The binding site on the Campylobacter YbgC/YbaW family acyl-CoA thioester hydrolase mixes oily side chains with polar and charged ones, across helices, strands and loops. A binder must bury the oily surface without leaving polar groups cut off from both water and partners. Here the binder was a nanobody. All structures and effects came from computer predictions, not measurements.

Target sequence: MRDFIYRVIIPPQAIDMHGHMNNVYYFTLMQEAAFAHSAAVGDTVEAQYKRGEIWLIRKNEAKYIKSAKLMDEIEIHTYTQTEGKATSCRYFEFKKDGELIATGKTEFVYIDLKTNRPKAIPAEIIALYS

Starting nanobody: QVKLEESGGGLVQAGGSLRLSCAASERTFSRSPMAWFRQAPGAEREFVAVIFGFEDFAYYADSVKGRFTISRDNAKVTVYLQMNNLKREDTAVYFCAVNGFNSGGLGPNEFDYWGQGTQVTVSS

Predicted starting complex, target first:
């Protein structure tokens, strides 16, 4: 399952003193969407640990286009793309009523838990997100 | 600035129990992975346990499996470590840590925020 949509209603804890969603909260939502996609395809943190492997975040980026407010219904459209043998990028589009309000990108490295070093992403793991 | 405040350390006899607590000052970490590390005098800081917020999953170092239990209260942004059947080897300063990026890594470099530590001393 390559494409995933995570739906969320913006909660009070996400709102700053000016009534807009805090820019930092976008990173929280990106992580929620990523975990939800991983769970949907069976690549949970528990499953990764059982394999002796883990996805590590190397970099998070966000671009803000329009603000979001309390109780806004947001769709987060996300997918991953293998970049190298051990690296993958996840892309995010935040949409309110079909309108793009922000984008995000997370760079991941696939790690062997025993060595704590990068390892090749197994073909069966890549296939989960295809 | 994020503050992590550990409590519950102290002196205990071998075979005894202690419960550590750590509260984070920022509610934005209510779902972040929270962990305990420890450091004995002259040693490297070592992983003890981690609990995830987006998935009901906890993971333990082999040296503490079956004796320690990590738990969390997401509403209070607080992590707990129940330490049972304590041994002299458990003597260390225990540090609470939060992974602000919500990655699954276990290395100290994967954790962005740290408490000042609480001393646990296990006597014979």
């Amino acid at each position: 399952m390559r494409d995933f949509i995570y739906r969320v209603i913006i909660p009070p804890q996400a709102i700053d003193m000016h009534g807009h969603m805090n820019n930092v909260y976008y990173f929280t939502l990106m992580q929620e969407a990523a975990f939800a996609h991983s769970a949907a395809v069976g690549d949970t943190v528990e499953a990764q640990y059982k394999r002796g492997e883990i996805w590590l975040i190397r970099k998070n980026e966000a671009k803000y286009i329009k603000s979001a407010k309390l109780m806004d219904e947001i769709e987060i459209h996300t997918y991953t793309q293998t970049e190298g043998k051990a690296t993958s990028c996840r892309y995010f589009e935040f949409k309110k009523d079909g309108e793009l309000i922000a984008t995000g990108k997370t760079e991941f490295v696939y790690i062997d838990l025993k060595t704590n070093r990068p390892k090749a992403i197994p073909a069966e793991i890549i296939a989960l997100y295809s | 600035q994020v503050k992590l405040e550990e409590s519950g350390g102290g002196l205990v006899q071998a075979g005894g129990s202690l419960r550590l607590s750590c509260a984070a000052s920022e509610r934005t970490f209510s779902r972040s992975p929270m962990a305990w590390f420890r450091q004995a005098p002259g040693a490297e800081r070592e992983f003890v346990a981690v609990i995830f917020g987006f998935e009901d999953f906890a993971y333990y170092a082999d040296s503490v499996k079956g004796r320690f239990t990590i738990s969390r209260d997401n509403a209070k942004v607080t992590v707990y470590l129940q330490m049972n059947n304590l041994k002299r080897e458990d003597t260390a300063v225990y540090f609470c840590a939060v992974n602000g990026f919500n990655s699954g890594g276990l290395g100290p470099n994967e954790f962005d925020y740290w408490g000042q530590g609480t001393q646990v001393t296990v006597s014979s």

Numbering is sequential along each chain, rather than by an antibody scheme. Changed residues belong to the binder, and the residues they contact belong to the target. Each variant was compared with the reference, the best design up to that point, initially the starting nanobody.

## Variant 1: F54→A, E55→R

In CDR2, F54 lay against target E32 and F35. E55 touched T44 and V45 and hydrogen-bonded to the backbone of V45 and E46, despite E46's like charge. With F54→A and E55→R, modelled binding dropped sharply, and no reliable pose emerged. Alanine removes an aromatic ring and arginine cannot accept those hydrogen bonds, so either could have been responsible.

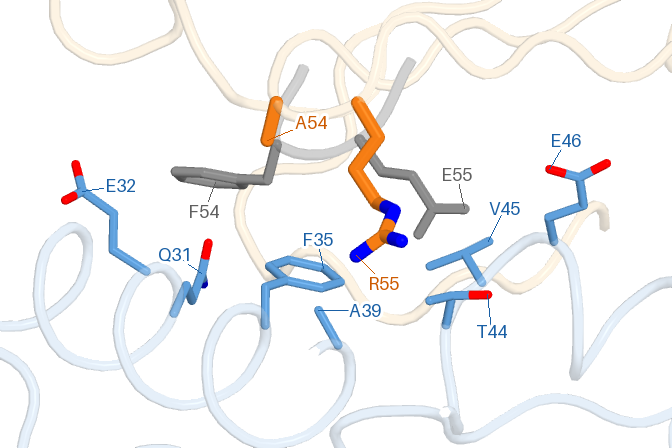
F54→A and E55→R overlaid on the reference pose near target E32, F35, V45 and E46, with old side chains gray, new ones orange and target residues blue. In every panel, a dashed line is a polar contact in that particular model; the text goes by what most predictions agree on, which may be fewer bonds.

## Variant 2: G100→P, E110→P

In CDR3, G100 grazed target Q31 and E110 rested on L56. Modelled with both as proline, the variant seemed a much weaker binder. Its placement was uncertain, possibly because proline restricts the backbone and distorted the loop.

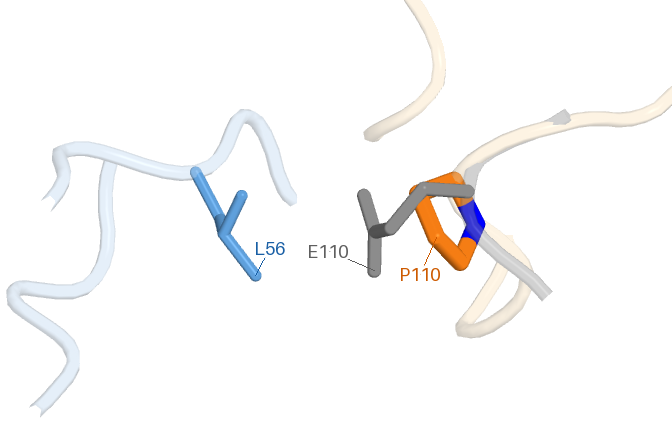
E110→P overlaid on the reference pose beside target L56.

## Variant 3: F57→Q, N102→Y

F57 in CDR2 covered target V45, E46 and Y49. N102 in CDR3 touched Q31 and F35, bonding to Q31 through both backbone and side chain. After F57→Q and N102→Y, predicted affinity fell steeply. With no dependable complex, the loss of one ring could not be separated from the addition of another.

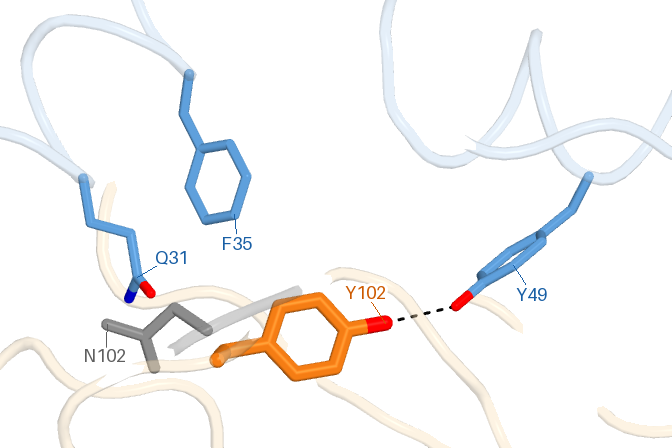
N102→Y with target Q31, F35 and Y49.

## Variant 4: G104→N, L106→V

In CDR3, the G104 backbone hydrogen-bonded to target Y49, and L106 touched Y49 and L113. With G104→N and L106→V, the computed grip was about the same, and the reference stood. N104 kept the backbone bond, met V45 and bonded to Q48, while the shorter V106 lost L113. Gains and losses may have cancelled.

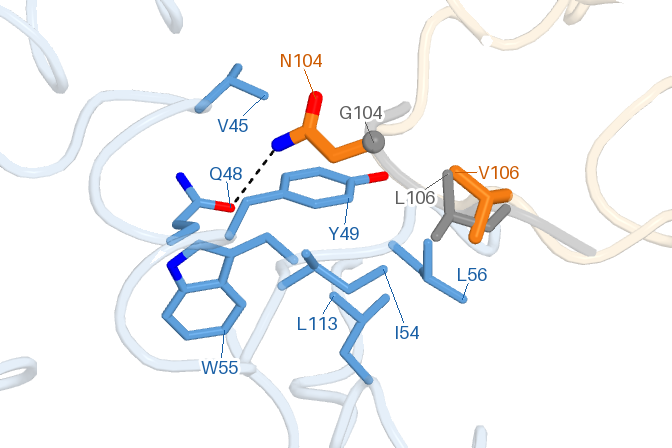
G104→N and L106→V among target V45, Q48, Y49 and L113.

## Variant 5: F57→M, G100→K

F57→M replaced the ring lying on target V45, E46 and Y49, while G100→K added a long cation where glycine had brushed Q31. Binding dropped heavily, per the model, which could not settle on a pose. Flexible methionine may substitute poorly for a flat ring, or lysine may have crowded CDR3.

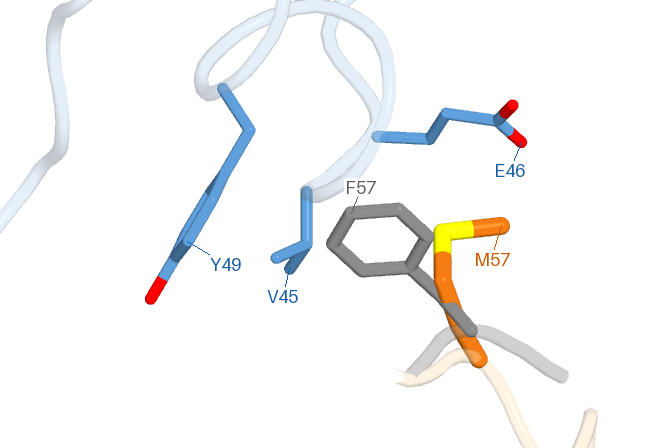
F57→M overlaid on the reference pose near target V45, E46 and Y49.

## Variant 6: E55→D, G105→H

E55→D shortened the acid bonded to the backbone of target V45 and E46. G105→H enlarged a CDR3 residue that skimmed I54 and L56. The modelled variant appeared to bind far more weakly and lacked a trustworthy pose. Aspartate may have fallen short of the backbone, or histidine may not have fitted.

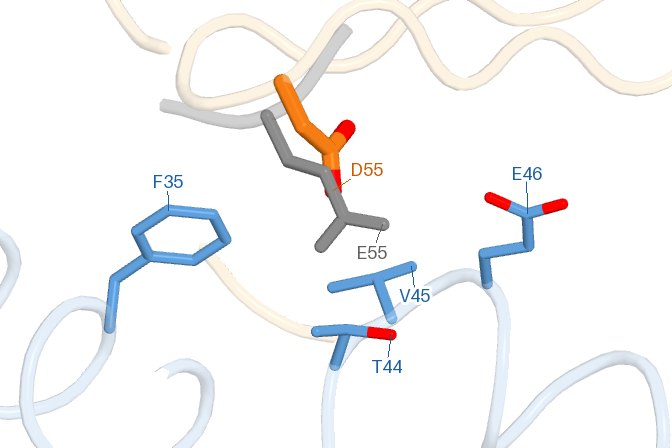
E55→D with target F35, T44, V45 and E46.

## Variant 7: F57→N

F57→N alone put a small amide in place of the ring on target V45, E46 and Y49. Expected affinity fell greatly, and no convincing complex formed. This isolated position 57 and suggested that its broad hydrophobic face mattered, consistent with the glutamine and methionine variants.

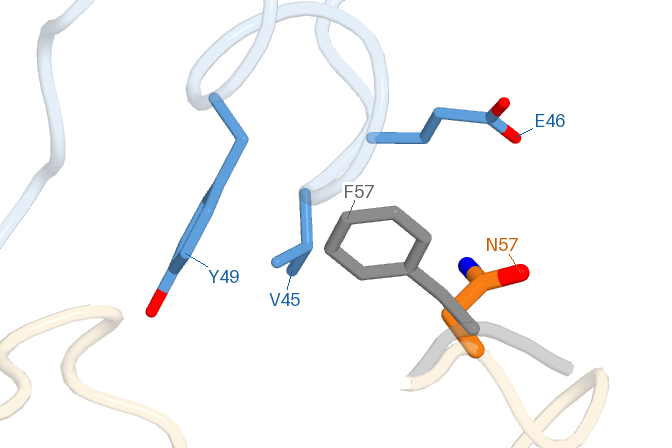
F57→N overlaid on the reference pose beside target V45, E46 and Y49.

## Variant 8: F101→V

F101 in CDR3 hydrogen-bonded to target Q31 through its backbone. With F101→V, the predicted grip was neither tighter nor looser, so the change was not kept. Valine preserved that bond and touched I57, suggesting that the ring was dispensable.

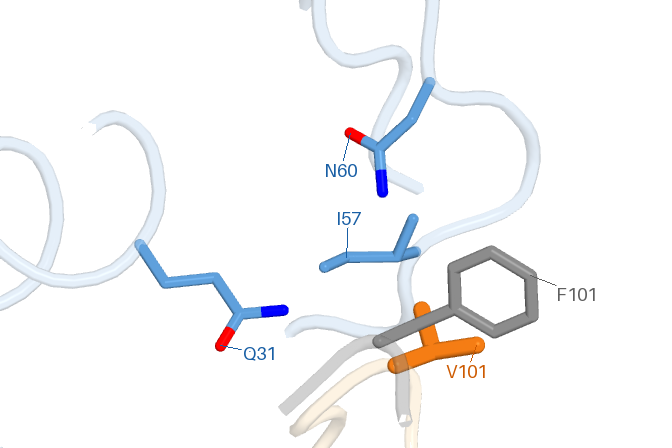
F101→V with target Q31, I57 and N60.

## Variant 9: N102→I

N102→I altered the residue that touched target F35 and bonded to Q31. Modelled binding held steady, and the reference was retained. Isoleucine kept the backbone bond and the F35 contact, so the lost side-chain bond was apparently not essential.

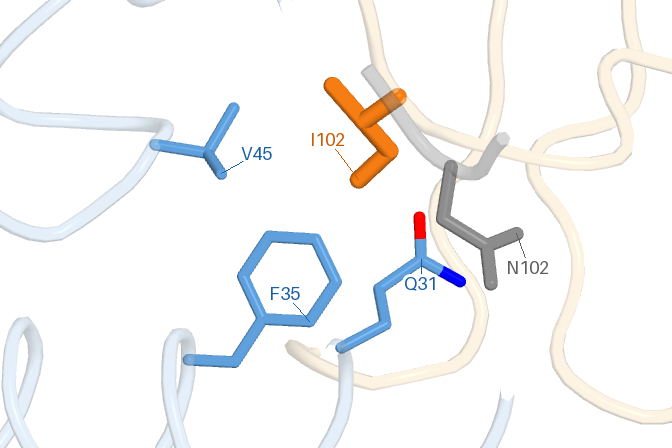
N102→I with target Q31, F35 and V45.

## Variant 10: S30→G, G107→D

Neither S30 in CDR1 nor G107 in CDR3 had a lasting target contact. Modelled with S30→G and G107→D, the variant seemed a stronger binder and became the reference. G30 remained free of the target, while D107 met N116. Binder E110 gained a salt bridge to R58 and a hydrogen bond to N116. The backbone bond to target Y49 passed from G104 to G105, and L106 left Y49. CDR3 had probably reseated, although neither change could be credited alone.

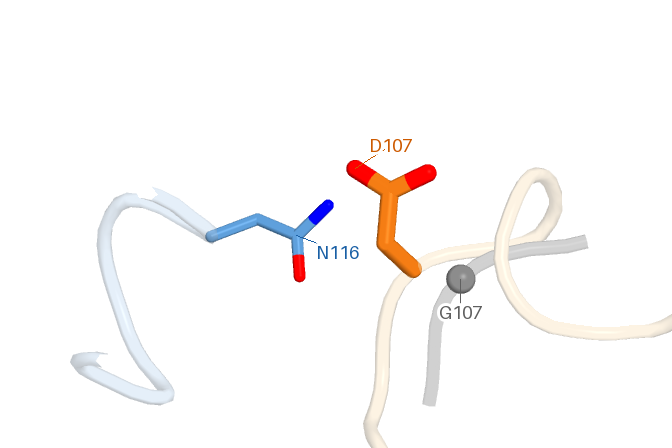
G107→D beside target N116.

## Variant 11: F52→Y

F52→Y added a hydroxyl to the CDR2 ring resting on target V45 and Y49. Predicted affinity rose, and this variant became the reference. Y52 kept both contacts, reached F35 and hydrogen-bonded to Y49, while binder F101 gained V24. The hydroxyl probably supplied a polar anchor without sacrificing ring packing.

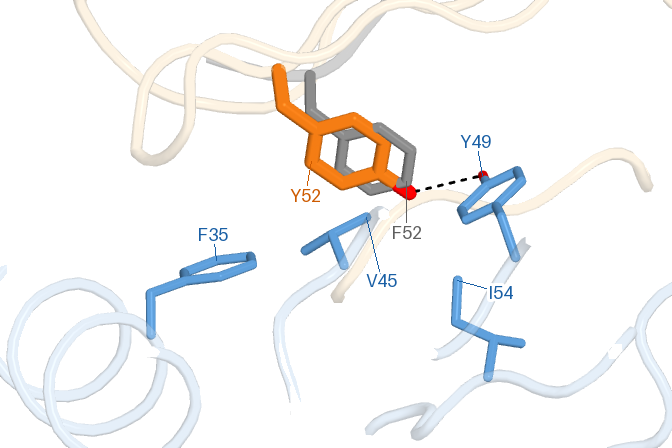
F52→Y among target F35, V45, Y49 and I54.

## Variant 12: Y59→I, D107→N

Y59 in CDR2 leaned on target Y49, and D107 on N116. With Y59→I and D107→N, the computed grip was much looser. I59 still touched Y49, but N107 scarcely reached N116. Binder Y52 lost its packing and bond with Y49, and F54 exchanged Q31 for A36. The interface seemed to have shifted, and new contacts from binder S32 and P33 evidently did not compensate.

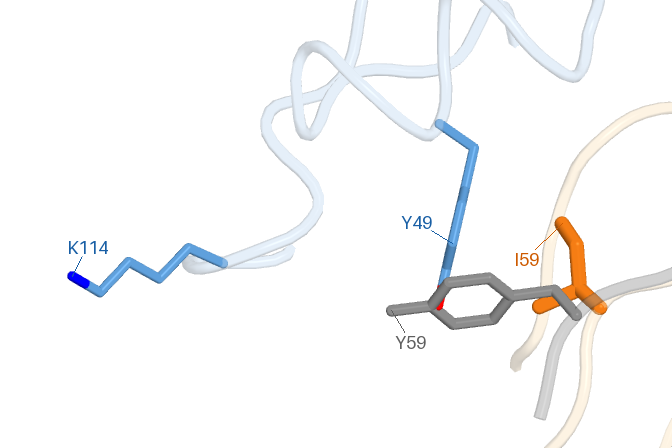
Y59→I with target Y49 and K114.

## Variant 13: R27→M, F101→L

R27 in CDR1 touched target Q13. F101 now lay on V24 and F27, its backbone bonded to N60. With R27→M and F101→L, binding rose, per the model, and both changes were carried forward. M27 made no persistent contact, while L101 settled on I57 and R58. Binder S103 replaced N102 in bonding to the I57 backbone, giving up its bond to W55. Binder T28 met target V24, and binder F54 met target T28. Leucine may have fitted the strand better, but its effect was not isolated.

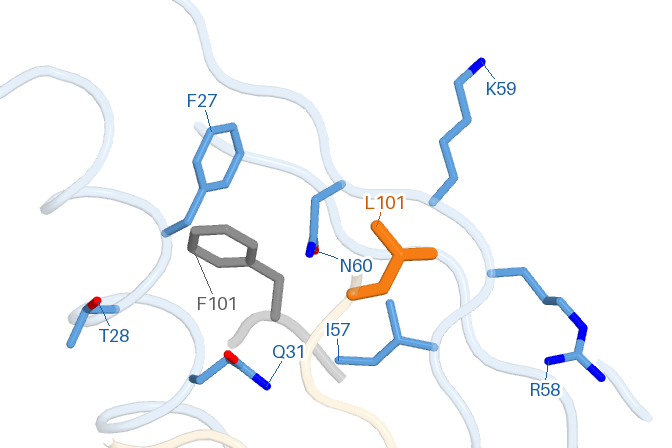
F101→L among target F27, I57, R58 and N60.

## Variant 14: L106→R

L106→R placed a charge where leucine had contacted target L113. The modelled variant looked like a far weaker binder, with no reliable pose. Valine had been tolerated here alongside G104→N, so arginine's length or charge probably clashed with this oily spot.

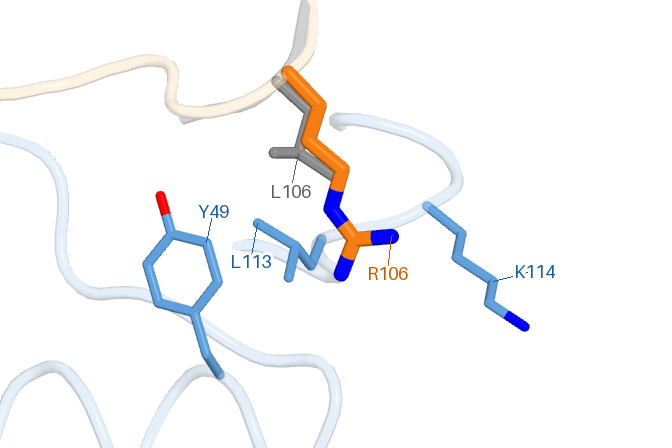
L106→R overlaid on the reference pose near target Y49, L113 and K114.

## Variant 15: S103→M, G105→F

S103 hydrogen-bonded to the backbone of target I57, and the G105 backbone to Y49. After S103→M and G105→F, expected affinity fell sharply. M103 touched F35 and I57, and F105 touched I54 and L56, but both hydrogen bonds vanished. So did binder T28's contact with V24, F54's with target T28 and L101's with I57. The added bulk may have displaced the loop.

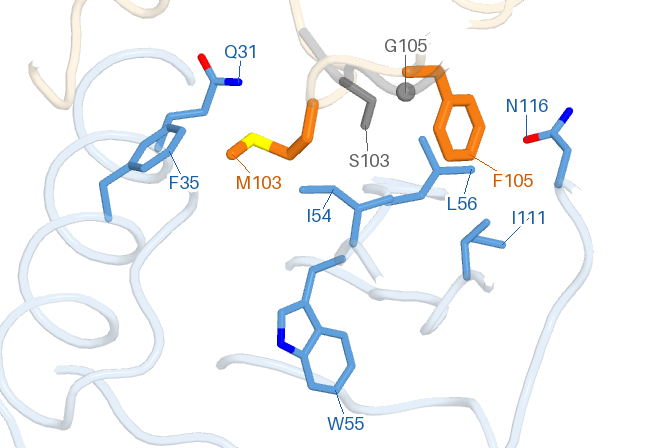
S103→M and G105→F among target F35, I54, L56 and I57.

## Variant 16: Y52→H, N99→D

Y52 touched target V45 and Y49 and bonded to the latter, while N99 in CDR3 had no stable contact. With Y52→H and N99→D, the predicted grip loosened greatly. H52 kept the bond but no longer packed against Y49, and D99 stayed off the target. Binder T28, F54 and L101 lost the same contacts as in variant 15, although L106 regained Y49. The smaller ring may have fitted less well, or the new charge may have disturbed CDR3.

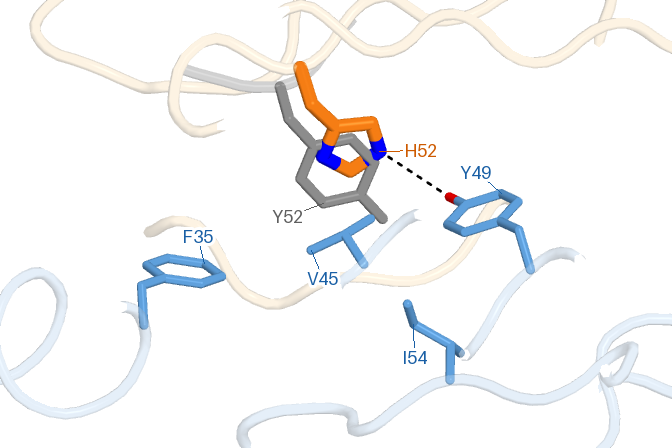
Y52→H among target F35, V45, Y49 and I54.

## Variant 17: Y52→F, L101→D

Y52→F removed the hydroxyl bonded to target Y49, and L101→D put an acid where leucine had lain on I57 and R58. Modelled binding dropped steeply. F52 still touched V45 and Y49, but D101 only grazed Q31 and I57. Binder F54 left target T28, N102 lost its backbone bond to Q31, and E110 lost its salt bridge to R58. Variant 11 suggested that the hydroxyl explained part of the drop, and a charge beside hydrophobic I57 probably added to it.

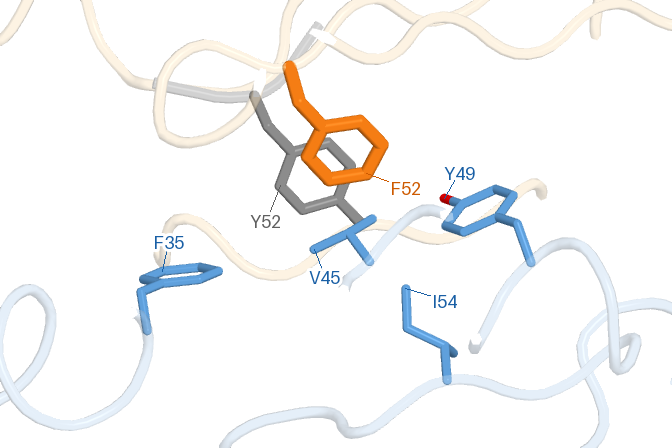
Y52→F among target F35, V45, Y49 and I54.

## The resulting design

The best design was variant 13, carrying R27→M, S30→G, F52→Y, F101→L and G107→D. It had a confidently modelled interface and was predicted to bind far better than the start.

Final nanobody: QVKLEESGGGLVQAGGSLRLSCAASEMTFGRSPMAWFRQAPGAEREFVAVIYGFEDFAYYADSVKGRFTISRDNAKVTVYLQMNNLKREDTAVYFCAVNGLNSGGLDPNEFDYWGQGTQVTVSS

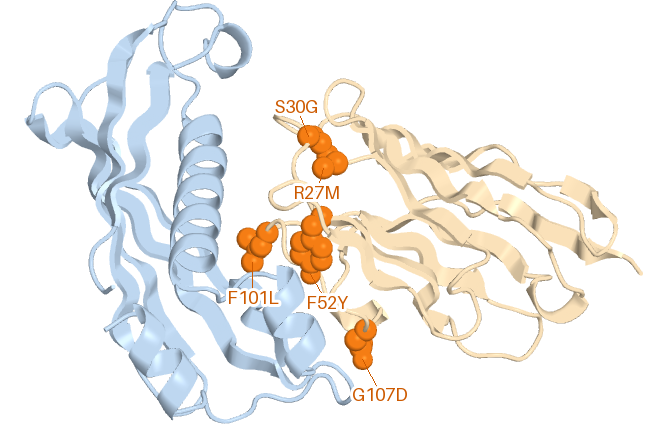
The final complex, with the target pale blue, the binder pale orange and side chains differing from the start as orange spheres.

The predictions favored aromatic CDR2 side chains against the target's helices. Single changes supported tyrosine at binder position 52 and phenylalanine at 57, both on target V45 and Y49. Support was less direct for F54 on target F35, Y59 on Y49, and E55 bonded to the V45 and E46 backbone, because these were only changed in pairs.

In CDR3, the predictions favored hydrophobic residues at 101 and 106, near target I57 and L113, and small ones at 103 and 105, which bonded to I57 and Y49. Position 102 accepted asparagine or isoleucine, each keeping a backbone bond to Q31. The acids D107 and E110 engaged target N116, with E110 also pairing with R58.

The clearest changes to avoid were a small polar residue at 57 and arginine at 106. Paired changes also argued, less conclusively, against an acid at 101, bulk at 103 or 105, and prolines at 100 and 110.